The starting design is an antibody Fv modelled against a bacterial restriction endonuclease subunit S.

Target: MNEYFDLSIGKTPPRQETQWFKTQSNDVVWVSISDMAKCGLYINKSSEQLTKEAIKKFNIPVVPDNTLLLSFKLTIGRIAITNGALVTNEAIAHFKTDQKIINEYLYCYLKRFDYNKMGNTSSIAVALNSRLIKEMPFIIPESHELQTFYDYAHCRFQYIKANLSEISTLSTLRDTLLPKLMSGEIDVSKIELG

Starting design: VH: QVQLQQSGPGLVKPSQTLSLTCGISGDSDSLISGHHNWLRQSPSRGLEWLGRTYYISSWRNDYAVSMKSRITINPDTSRNQFSLQLNSVTPEDTAVYYCARLGESEEGNDTPDSLVWGRGTLVTVSS VL: QSVLTQPPSASGTPGQRVTISCSGSSSNIGRDEVNWYQQVPGKPPKLLIYYNNKRPSGVSDRFSGSKSGTSASLAISGLQSEDEADYYCEAADSSLNAAVFGGGTKLTVL

Computed backbone of the complex, before any changes:
């Protein structure tokens, strides 16, 4: 892990200081493991957001675009790739790497990984810690094999990423046009509904 | 403030299927955001974990090896509940059955204050 | 037959310190953290100690836990009459892919 990736985890500001969580004007996506249950291959949305001021004050790690996320507390094994920069809470590991061609391979590797083989069966009350995630075995292909996998997978991942952006755009267009539909000025047969 | 409501019959005949449900209230997305366990307790066998269901990108089940051939745990997202079915019961399956939920923390820390238990359901397996 | 071994009973007088042992193996306590539950008759178990030695909100600091090798211990200092209950240890077991419990210890306050 430390040989191939810069591993980091997120943070949570003090909950009693509600000013960090409720501003809409400084909306930085703040991902929880529940948010990861609701996303596909890429994530760019969260149920809660943090202000930029909170991120600076509490030194919360900012996760770059195109970074793999893994849930590792309570529910282990949810995986997503960031679509845009964002932040997370401390139950999510960030696999930062300067070898971006590895992301699609790493996603598939972690998706197929049998966490039970590491003896990671949970009790009813205990989540795994970051030490266990740091000790996970990784099989990294030789450079040309990794490039071959990337060439095969990357277009498919980018297609999925583009479709998620298009769905968001179409939802916004539907909501913008709804008042006009109520007036009868727009033909609904021209609007693609999801 | 998640709460669990157990329901199901208290008397089951040998060779039949024991069926229990556990409803989750007070949290709108609680089924996909936690681990949902079934346990039982009897004087002869003590406290036993039977299995759980949870959501990663699909629903997953973990079952105790001793129960794996007879047990099914199903989520029902439309009713915000999860169920236990235990086939081919014998008098040795007489026990108090509990559901228990460990919820996912928004803070992501290791504090299990989200662990809640149902009140228990005595199930007697008898002719 | 419980996977983890506890004494079936323990006793003490008010104000005393009592310990309850929990013995396991390399596939459970030797690898993973131990939790402790208190159960009052007629009620479900209540989490008392998690992660070997941590207390949830609302649990008195009279309760403490420890782990060494494949064994764990729950200690109750300043014993009180309301501590009379059953106590269970629990851990994940990697060979069984399951949560496993001790057989329970009935604590009597004399």
């Amino acid at each position: 892990m430390n040989e191939y990736f810069d591993l980091s985890i997120g943070k949570t500001p003090p909950r009693q200081e509600t000013q960090w969580f409720k501003t809409q004007s400084n909306d930085v996506v703040w991902v929880s493991i529940s948010d990861m249950a609701k996303c596909g291959l890429y994530i760019n949305k969260s149920s809660e957001q943090l202000t930029k001021e909170a991120i600076k004050k509490f030194n919360i790690p900012v996760v770059p675009d195109n970074t793999l996320l893994l849930s590792f507390k309570l529910t282990i094994g949810r995986i997503a790739i960031t679509n845009g920069a964002l932040v997370t809470n401390e139950a999510i590991a960030h696999f930062k790497t300067d070898q971006k061609i590895i992301n699609e391979y790493l996603y598939c590797y972690l998706k197929r990984f049998d966490y039970n083989k590491m003896g990671n069966t949970s009790s009813i009350a205990v989540a795994l810690n970051s030490r266990l995630i740091k000790e996970m075995p990784f099989i990294i292909p030789e450079s040309h094999e990794l490039q071959t996998f990337y060439d095969y997978a990357h277009c498919r991942f980018q297609y999925i990423k583009a479709n998620l952006s298009e769905i968001s755009t179409l939802s916004t267009l539907r909501d913008t046009l709804l008042p006009k539909l109520m007036s009868g000025e727009i033909d609904v047969s021209k609007i693609e509904l999801g | 403030q998640v709460q669990l409501q157990q329901s199901g019959p208290g008397l089951v005949k040998p060779s039949q299927t024991l069926s229990l449900t556990c409803g989750i209230s007070g949290d709108s997305d609680s089924l996909i955001s936690g681990h949902h366990n079934w346990l039982r307790q009897s004087p002869s066998r003590g406290l036993e974990w039977l299995g759980r269901t949870y959501y990663i990108s699909s629903w997953r089940n973990d079952y105790a090896v001793s129960m794996k051939s007879r047990i099914t745990i199903n989520p029902d997202t439309s009713r915000n509940q999860f169920s236990l079915q235990l086939n081919s019961v014998t008098p040795e399956d007489t026990a108090v059955y509990y559901c228990a939920r460990l919820g996912e923390s928004e803070e992501g820390n290791d504090t299990p204050d989200s662990l809640v238990w149902g009140r228990g359901t005595l199930v007697t397996v008898s002719s | 037959q419980s996977v983890l071994t506890q004494p079936p009973s323990a006793s003490g007088t008010p104000g005393q310190r009592v310990t309850i042992s929990c013995s396991g193996s390399s596939s459970n306590i030797g690898r993973d953290e131990v939790n402790w539950y208190q159960q009052v008759p007629g009620k479900p178990p209540k989490l008392l100690i998690y992660y070997n030695n941590k207390r949830p909100s609302g649990v008195s600091d009279r309760f403490s836990g420890s782990k060494s090798g494949t064994s764990a211990s729950l200690a109750i200092s300043g014993l009180q009459s309301e501590d009379e209950a059953d106590y269970y240890c629990e851990a994940a077991d990697s060979s069984l892919n399951a949560a496993v419990f001790g057989g329970g210890t009935k604590l009597t306050v004399l």

Binder residues carry H: (heavy) or L: (light), numbered sequentially along each chain; unprefixed residues are the target's. All structures and binding outcomes here are computed, not measured.

The heavy-chain loops sit against Lys73–Arg78, where H:Glu104 forms a salt bridge with Arg78, and CDR-H3 extends to Thr12 and Arg15. Both chains surround the Thr121–Val126 loop.

## Trial 1: CDR-H3

Problem: Do H:Gly103→Val and H:Asp110→Ser together make a stronger binder?

Solution: No, a far weaker one is predicted. H:Gly103 grazed Leu74 and H:Asp110 formed a salt bridge with Lys73; the variant cannot be placed reliably. Lost backbone freedom or lost charge pairing could be responsible.

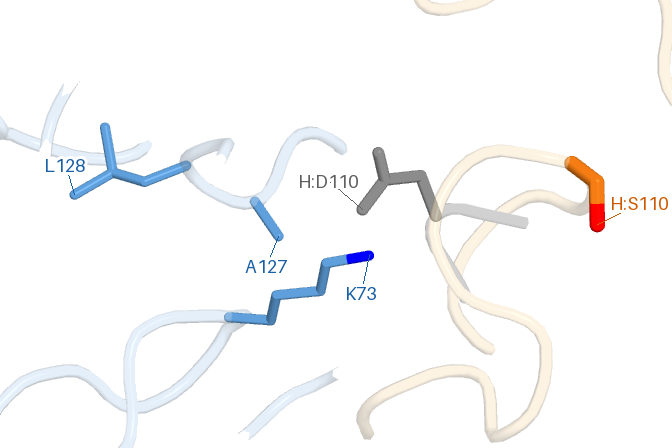
H:Asp110→Ser overlaid on the earlier pose near Lys73, with the old side chain gray, the new orange and target residues blue. The close-ups each come from a single predicted structure, whose polar contacts are dashed; the description keeps to bonds found in a majority of the models.

## Trial 2: CDR-H1

Problem: Is it true that H:Asp29→Ile with H:His35→Tyr leaves binding unaffected?

Solution: No, predicted binding drops sharply. Position 29 makes no lasting contact either way. H:His35 hydrogen-bonded to Thr75 and the Leu74 backbone, whereas tyrosine bonds to Lys73 in a shifted pose. The longer side chain may not fit, though its effect is not isolated.

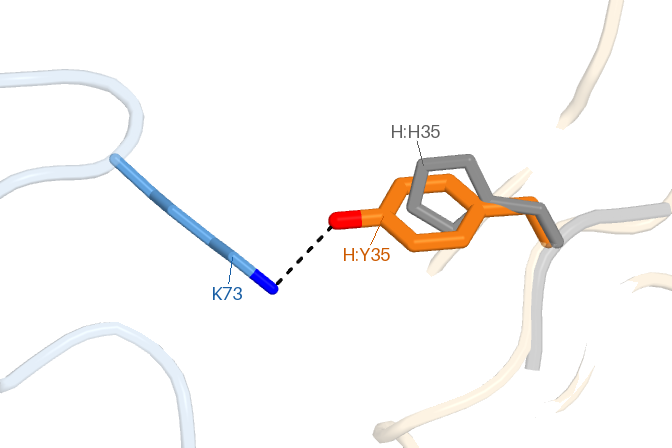
H:His35→Tyr near Lys73, overlaid in the new pose.

## Trial 3: CDR-L2 and CDR-L3

Problem: Good or bad for binding: L:Tyr51→Val with L:Ala99→Pro?

Solution: Neither, by prediction. Valine keeps tyrosine's contact with Val126, and proline rests against Ser123 and Ile124, which alanine only brushed. The H:Asp110–Lys73 salt bridge disappears, suggesting it is dispensable here. Neither mutation is kept.

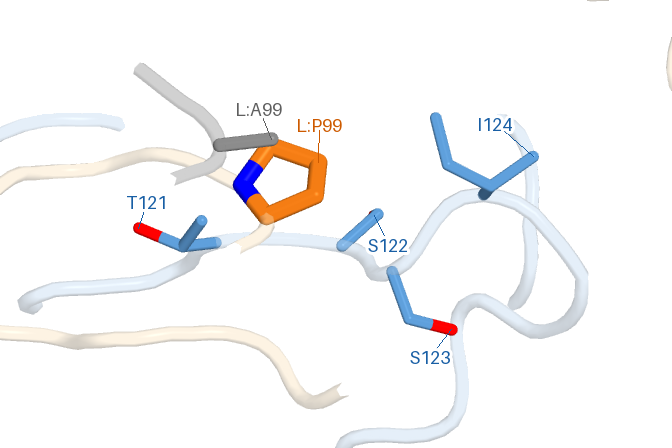
L:Ala99→Pro beside Ser123 and Ile124.

## Trial 4: CDR-H2

Problem: Imagine a version differing only by H:Ile56→Lys. How does its affinity compare?

Solution: Predicted affinity is much lower. Isoleucine lay against Gly77 and Arg78; lysine instead meets Tyr115 as the pose shifts. A positive charge probably suits Arg78's neighborhood less than a hydrophobic group does.

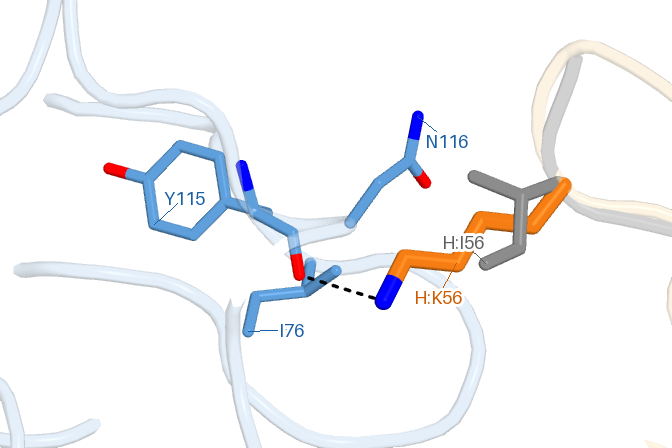
H:Ile56→Lys near Ile76, Tyr115 and Asn116, overlaid in the new pose.

## Trial 5: CDR-H1 and CDR-L1

Problem: Does H:Ile32→Leu with L:Asp32→Asn improve binding, or is it a liability?

Solution: The pair is a large predicted liability. Leucine retains the backbone hydrogen bond to Arg78 but loses isoleucine's packing against Lys38. Asparagine bonds to Arg131, where aspartate had no lasting contact. H:His35 also releases Thr75. Either mutation could be the cause.

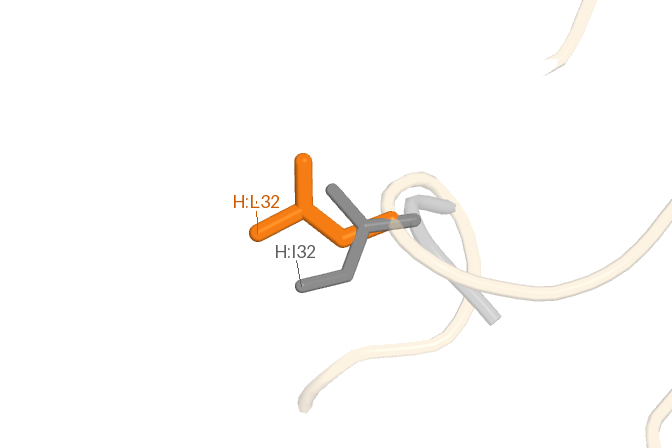
H:Ile32→Leu overlaid in the new pose, with no target residue near enough to draw.

## Trial 6: CDR-H2 and CDR-L3

Problem: Would H:Tyr55→Glu with L:Ala98→Leu hurt binding?

Solution: Yes, it is predicted to hurt badly. Glutamate loses tyrosine's backbone hydrogen bond to Arg78 and forms no salt bridge in its place. Leucine brushes Ser122 where alanine brushed Thr121. The pose shifts, but neither mutation can be singled out.

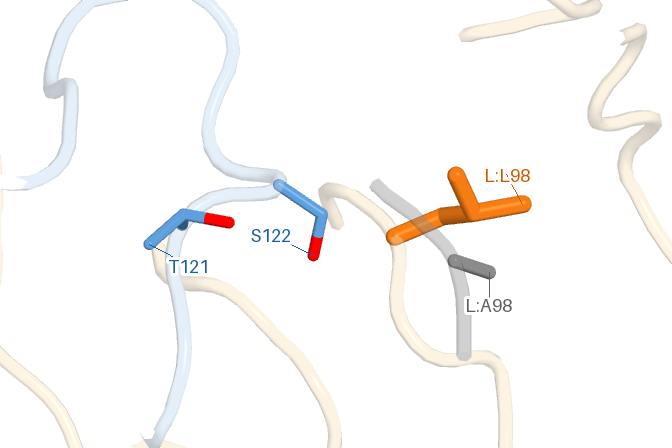
L:Ala98→Leu beside Thr121 and Ser122.

## Trial 7: CDR-H3

Problem: Is the H:Glu106→Phe variant a stronger binder than the best design so far?

Solution: Yes, it is predicted to be stronger. Glutamate bonded through its backbone to Asn89 but sat near the like-charged Glu48. Phenylalanine nestles against Lys73, Leu74, Glu90 and Ala91, its backbone bonding to Arg15. Relieved repulsion and added packing probably both help. This becomes the best design so far.

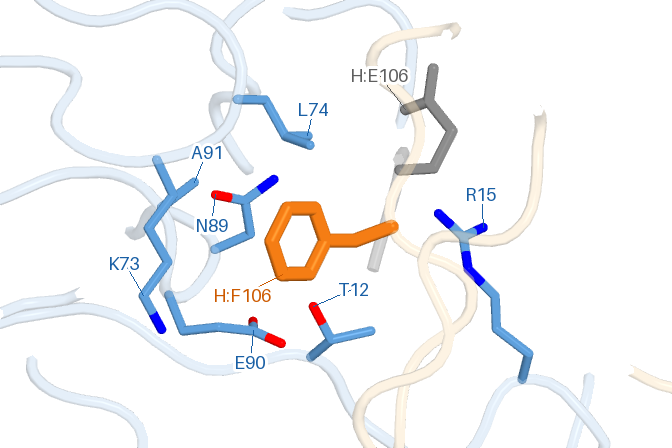
H:Glu106→Phe among Arg15, Lys73, Leu74, Glu90 and Ala91.

## Trial 8: CDR-H1 and CDR-L1

Problem: Is it true that H:Asn37→Gly with L:Asn35→Lys leaves binding unaffected?

Solution: No, predicted binding falls steeply. H:Asn37 grazed Ile124, while L:Asn35 hydrogen-bonded to Ser123 and touched Ala125. No dependable pose emerges for the variant. Lysine may crowd this enclosed loop, or glycine may loosen its surroundings.

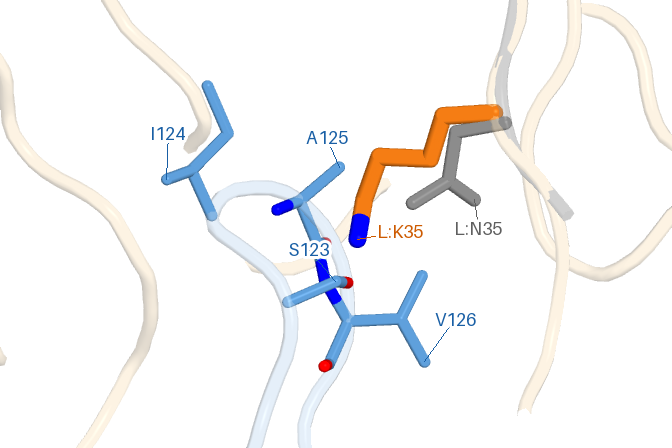
L:Asn35→Lys overlaid on the earlier pose beside Ser123–Val126.

## Trial 9: CDR-H3

Problem: Good or bad for binding: H:Phe106→Trp?

Solution: Neither, in the model. Tryptophan keeps phenylalanine's contacts, reaches Asn89 and Leu128, and hydrogen-bonds to Thr12 and Glu90. The site apparently accepts either ring, and the extra contacts bring no evident gain. Phenylalanine stays.

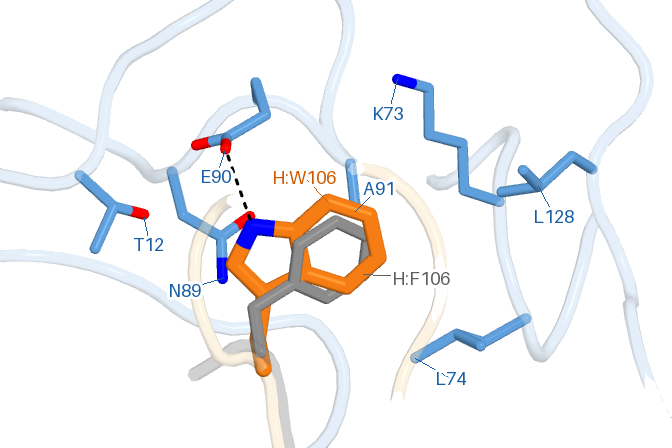
H:Phe106→Trp among Thr12, Leu74, Glu90 and Leu128.

## Trial 10: CDR-H2 and CDR-H3

Problem: Imagine adding H:Ser57→Tyr and H:Gly108→Gln to the best design so far. How does affinity compare?

Solution: Predicted affinity is higher. Tyrosine trades serine's hydrogen bond to Lys111 for packing against it, and glutamine rests on Pro14, where glycine only skimmed Thr12. H:Ser33 also gains a hydrogen bond to Ser34. The larger side chains plausibly cover more surface, though neither earns separate credit. Both are carried forward.

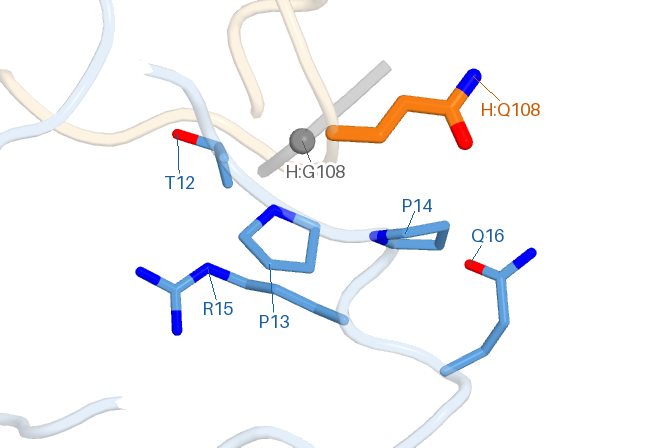
H:Gly108→Gln beside Thr12–Gln16.

## Trial 11: CDR-H2

Problem: Does H:Tyr54→Met improve binding, or is it a liability?

Solution: It is a serious predicted liability. Tyrosine only grazed Asn116 and methionine has no lasting contact, which hardly explains the drop. The ring may brace the loop, since nearby H:Ile56 loses its packing against Arg78.

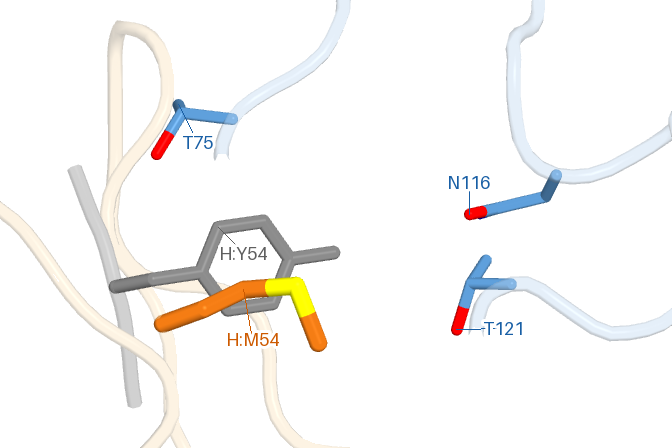
H:Tyr54→Met near Thr75, Asn116 and Thr121.

## Trial 12: CDR-L2

Problem: Would L:Tyr51→Gly hurt binding?

Solution: No, little effect is expected. In the best design so far, this tyrosine has already lost its contact with Val126, and glycine makes none either, so the ring seems unnecessary. The mutation is not kept.

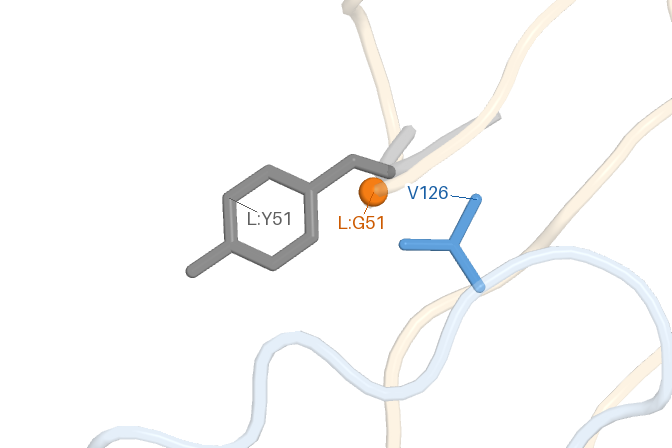
L:Tyr51→Gly near Val126.

## Trial 13: CDR-H3

Problem: Is the H:Phe106→Asp variant a stronger binder?

Solution: No, it is predicted to be weaker. Phenylalanine now lies against Thr12, Leu74, Asn89–Ala91 and Leu128, with its backbone bonded to Arg15; aspartate holds none of these contacts. Like the original glutamate, it offers negative charge where a broad ring seems preferable.

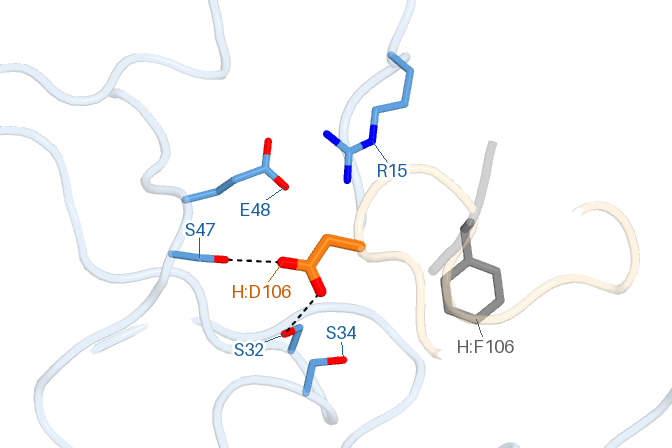
H:Phe106→Asp near Arg15, Ser47 and Glu48, overlaid in the new pose.

## Trial 14: CDR-H1 and CDR-H3

Problem: Is it true that H:Ser33→Asn with H:Leu102→Ile leaves binding unaffected?

Solution: No, predicted binding drops. Asparagine loses serine's hydrogen bond to Ser34. Isoleucine keeps leucine's contact with Ala125 but exchanges Val126 for Leu74, and H:Phe106 loses part of its grip. Either mutation might disturb the fit.

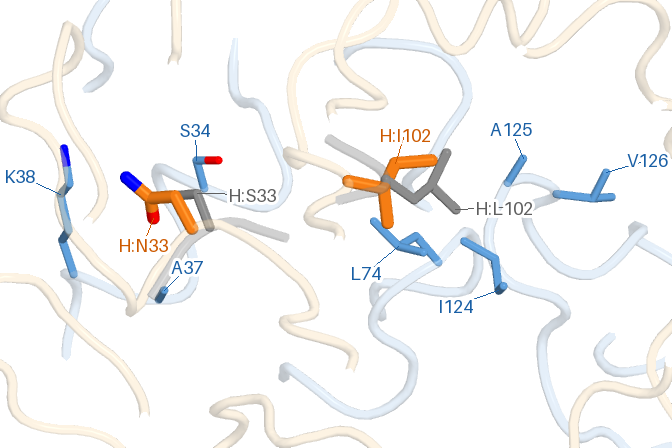
H:Leu102→Ile and H:Ser33→Asn near Ser34, Leu74, Ala125 and Val126.

## What this target wants

The best design overall carries H:Glu106→Phe, H:Ser57→Tyr and H:Gly108→Gln. It has a confidently modelled interface and is predicted to bind better than the start.

Final design: VH: QVQLQQSGPGLVKPSQTLSLTCGISGDSDSLISGHHNWLRQSPSRGLEWLGRTYYIYSWRNDYAVSMKSRITINPDTSRNQFSLQLNSVTPEDTAVYYCARLGESFEQNDTPDSLVWGRGTLVTVSS VL: QSVLTQPPSASGTPGQRVTISCSGSSSNIGRDEVNWYQQVPGKPPKLLIYYNNKRPSGVSDRFSGSKSGTSASLAISGLQSEDEADYYCEAADSSLNAAVFGGGTKLTVL

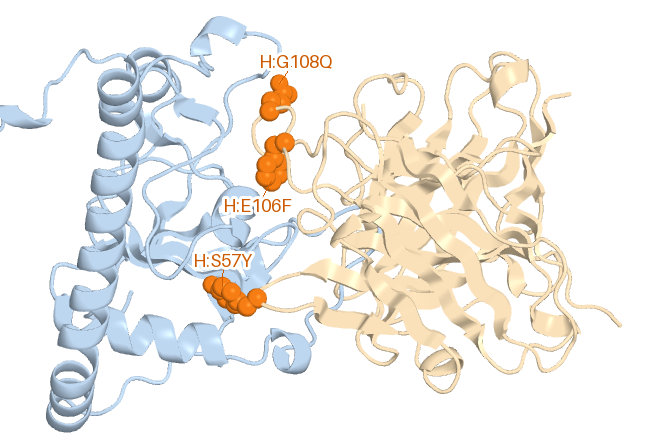
The final complex, with the target pale blue, the binder pale orange and mutated side chains as orange spheres.

The predictions favor an aromatic side chain at H:106, against Leu74 and Asn89–Ala91, and hydrophobic H:Ile56 against Gly77 and Arg78. They favor keeping H:Tyr54 despite its scant contact, and pairing H:Tyr57 with H:Gln108 to cover Lys111 and Pro14.

The modelled interface also rests on polar contacts from H:His35 and H:Glu104 around Thr75 and Arg78, and from L:Asn35 to Ser123. H:Trp49, H:Trp117 and L:Tyr37 enclose Ile124, while L:51 tolerates smaller residues.

The predictions argue against acids at H:106, lysine at H:56 and methionine at H:54. They also suggest caution with paired mutations in CDR-H1 or at H:103 and H:110, although the individual causes there remain unresolved.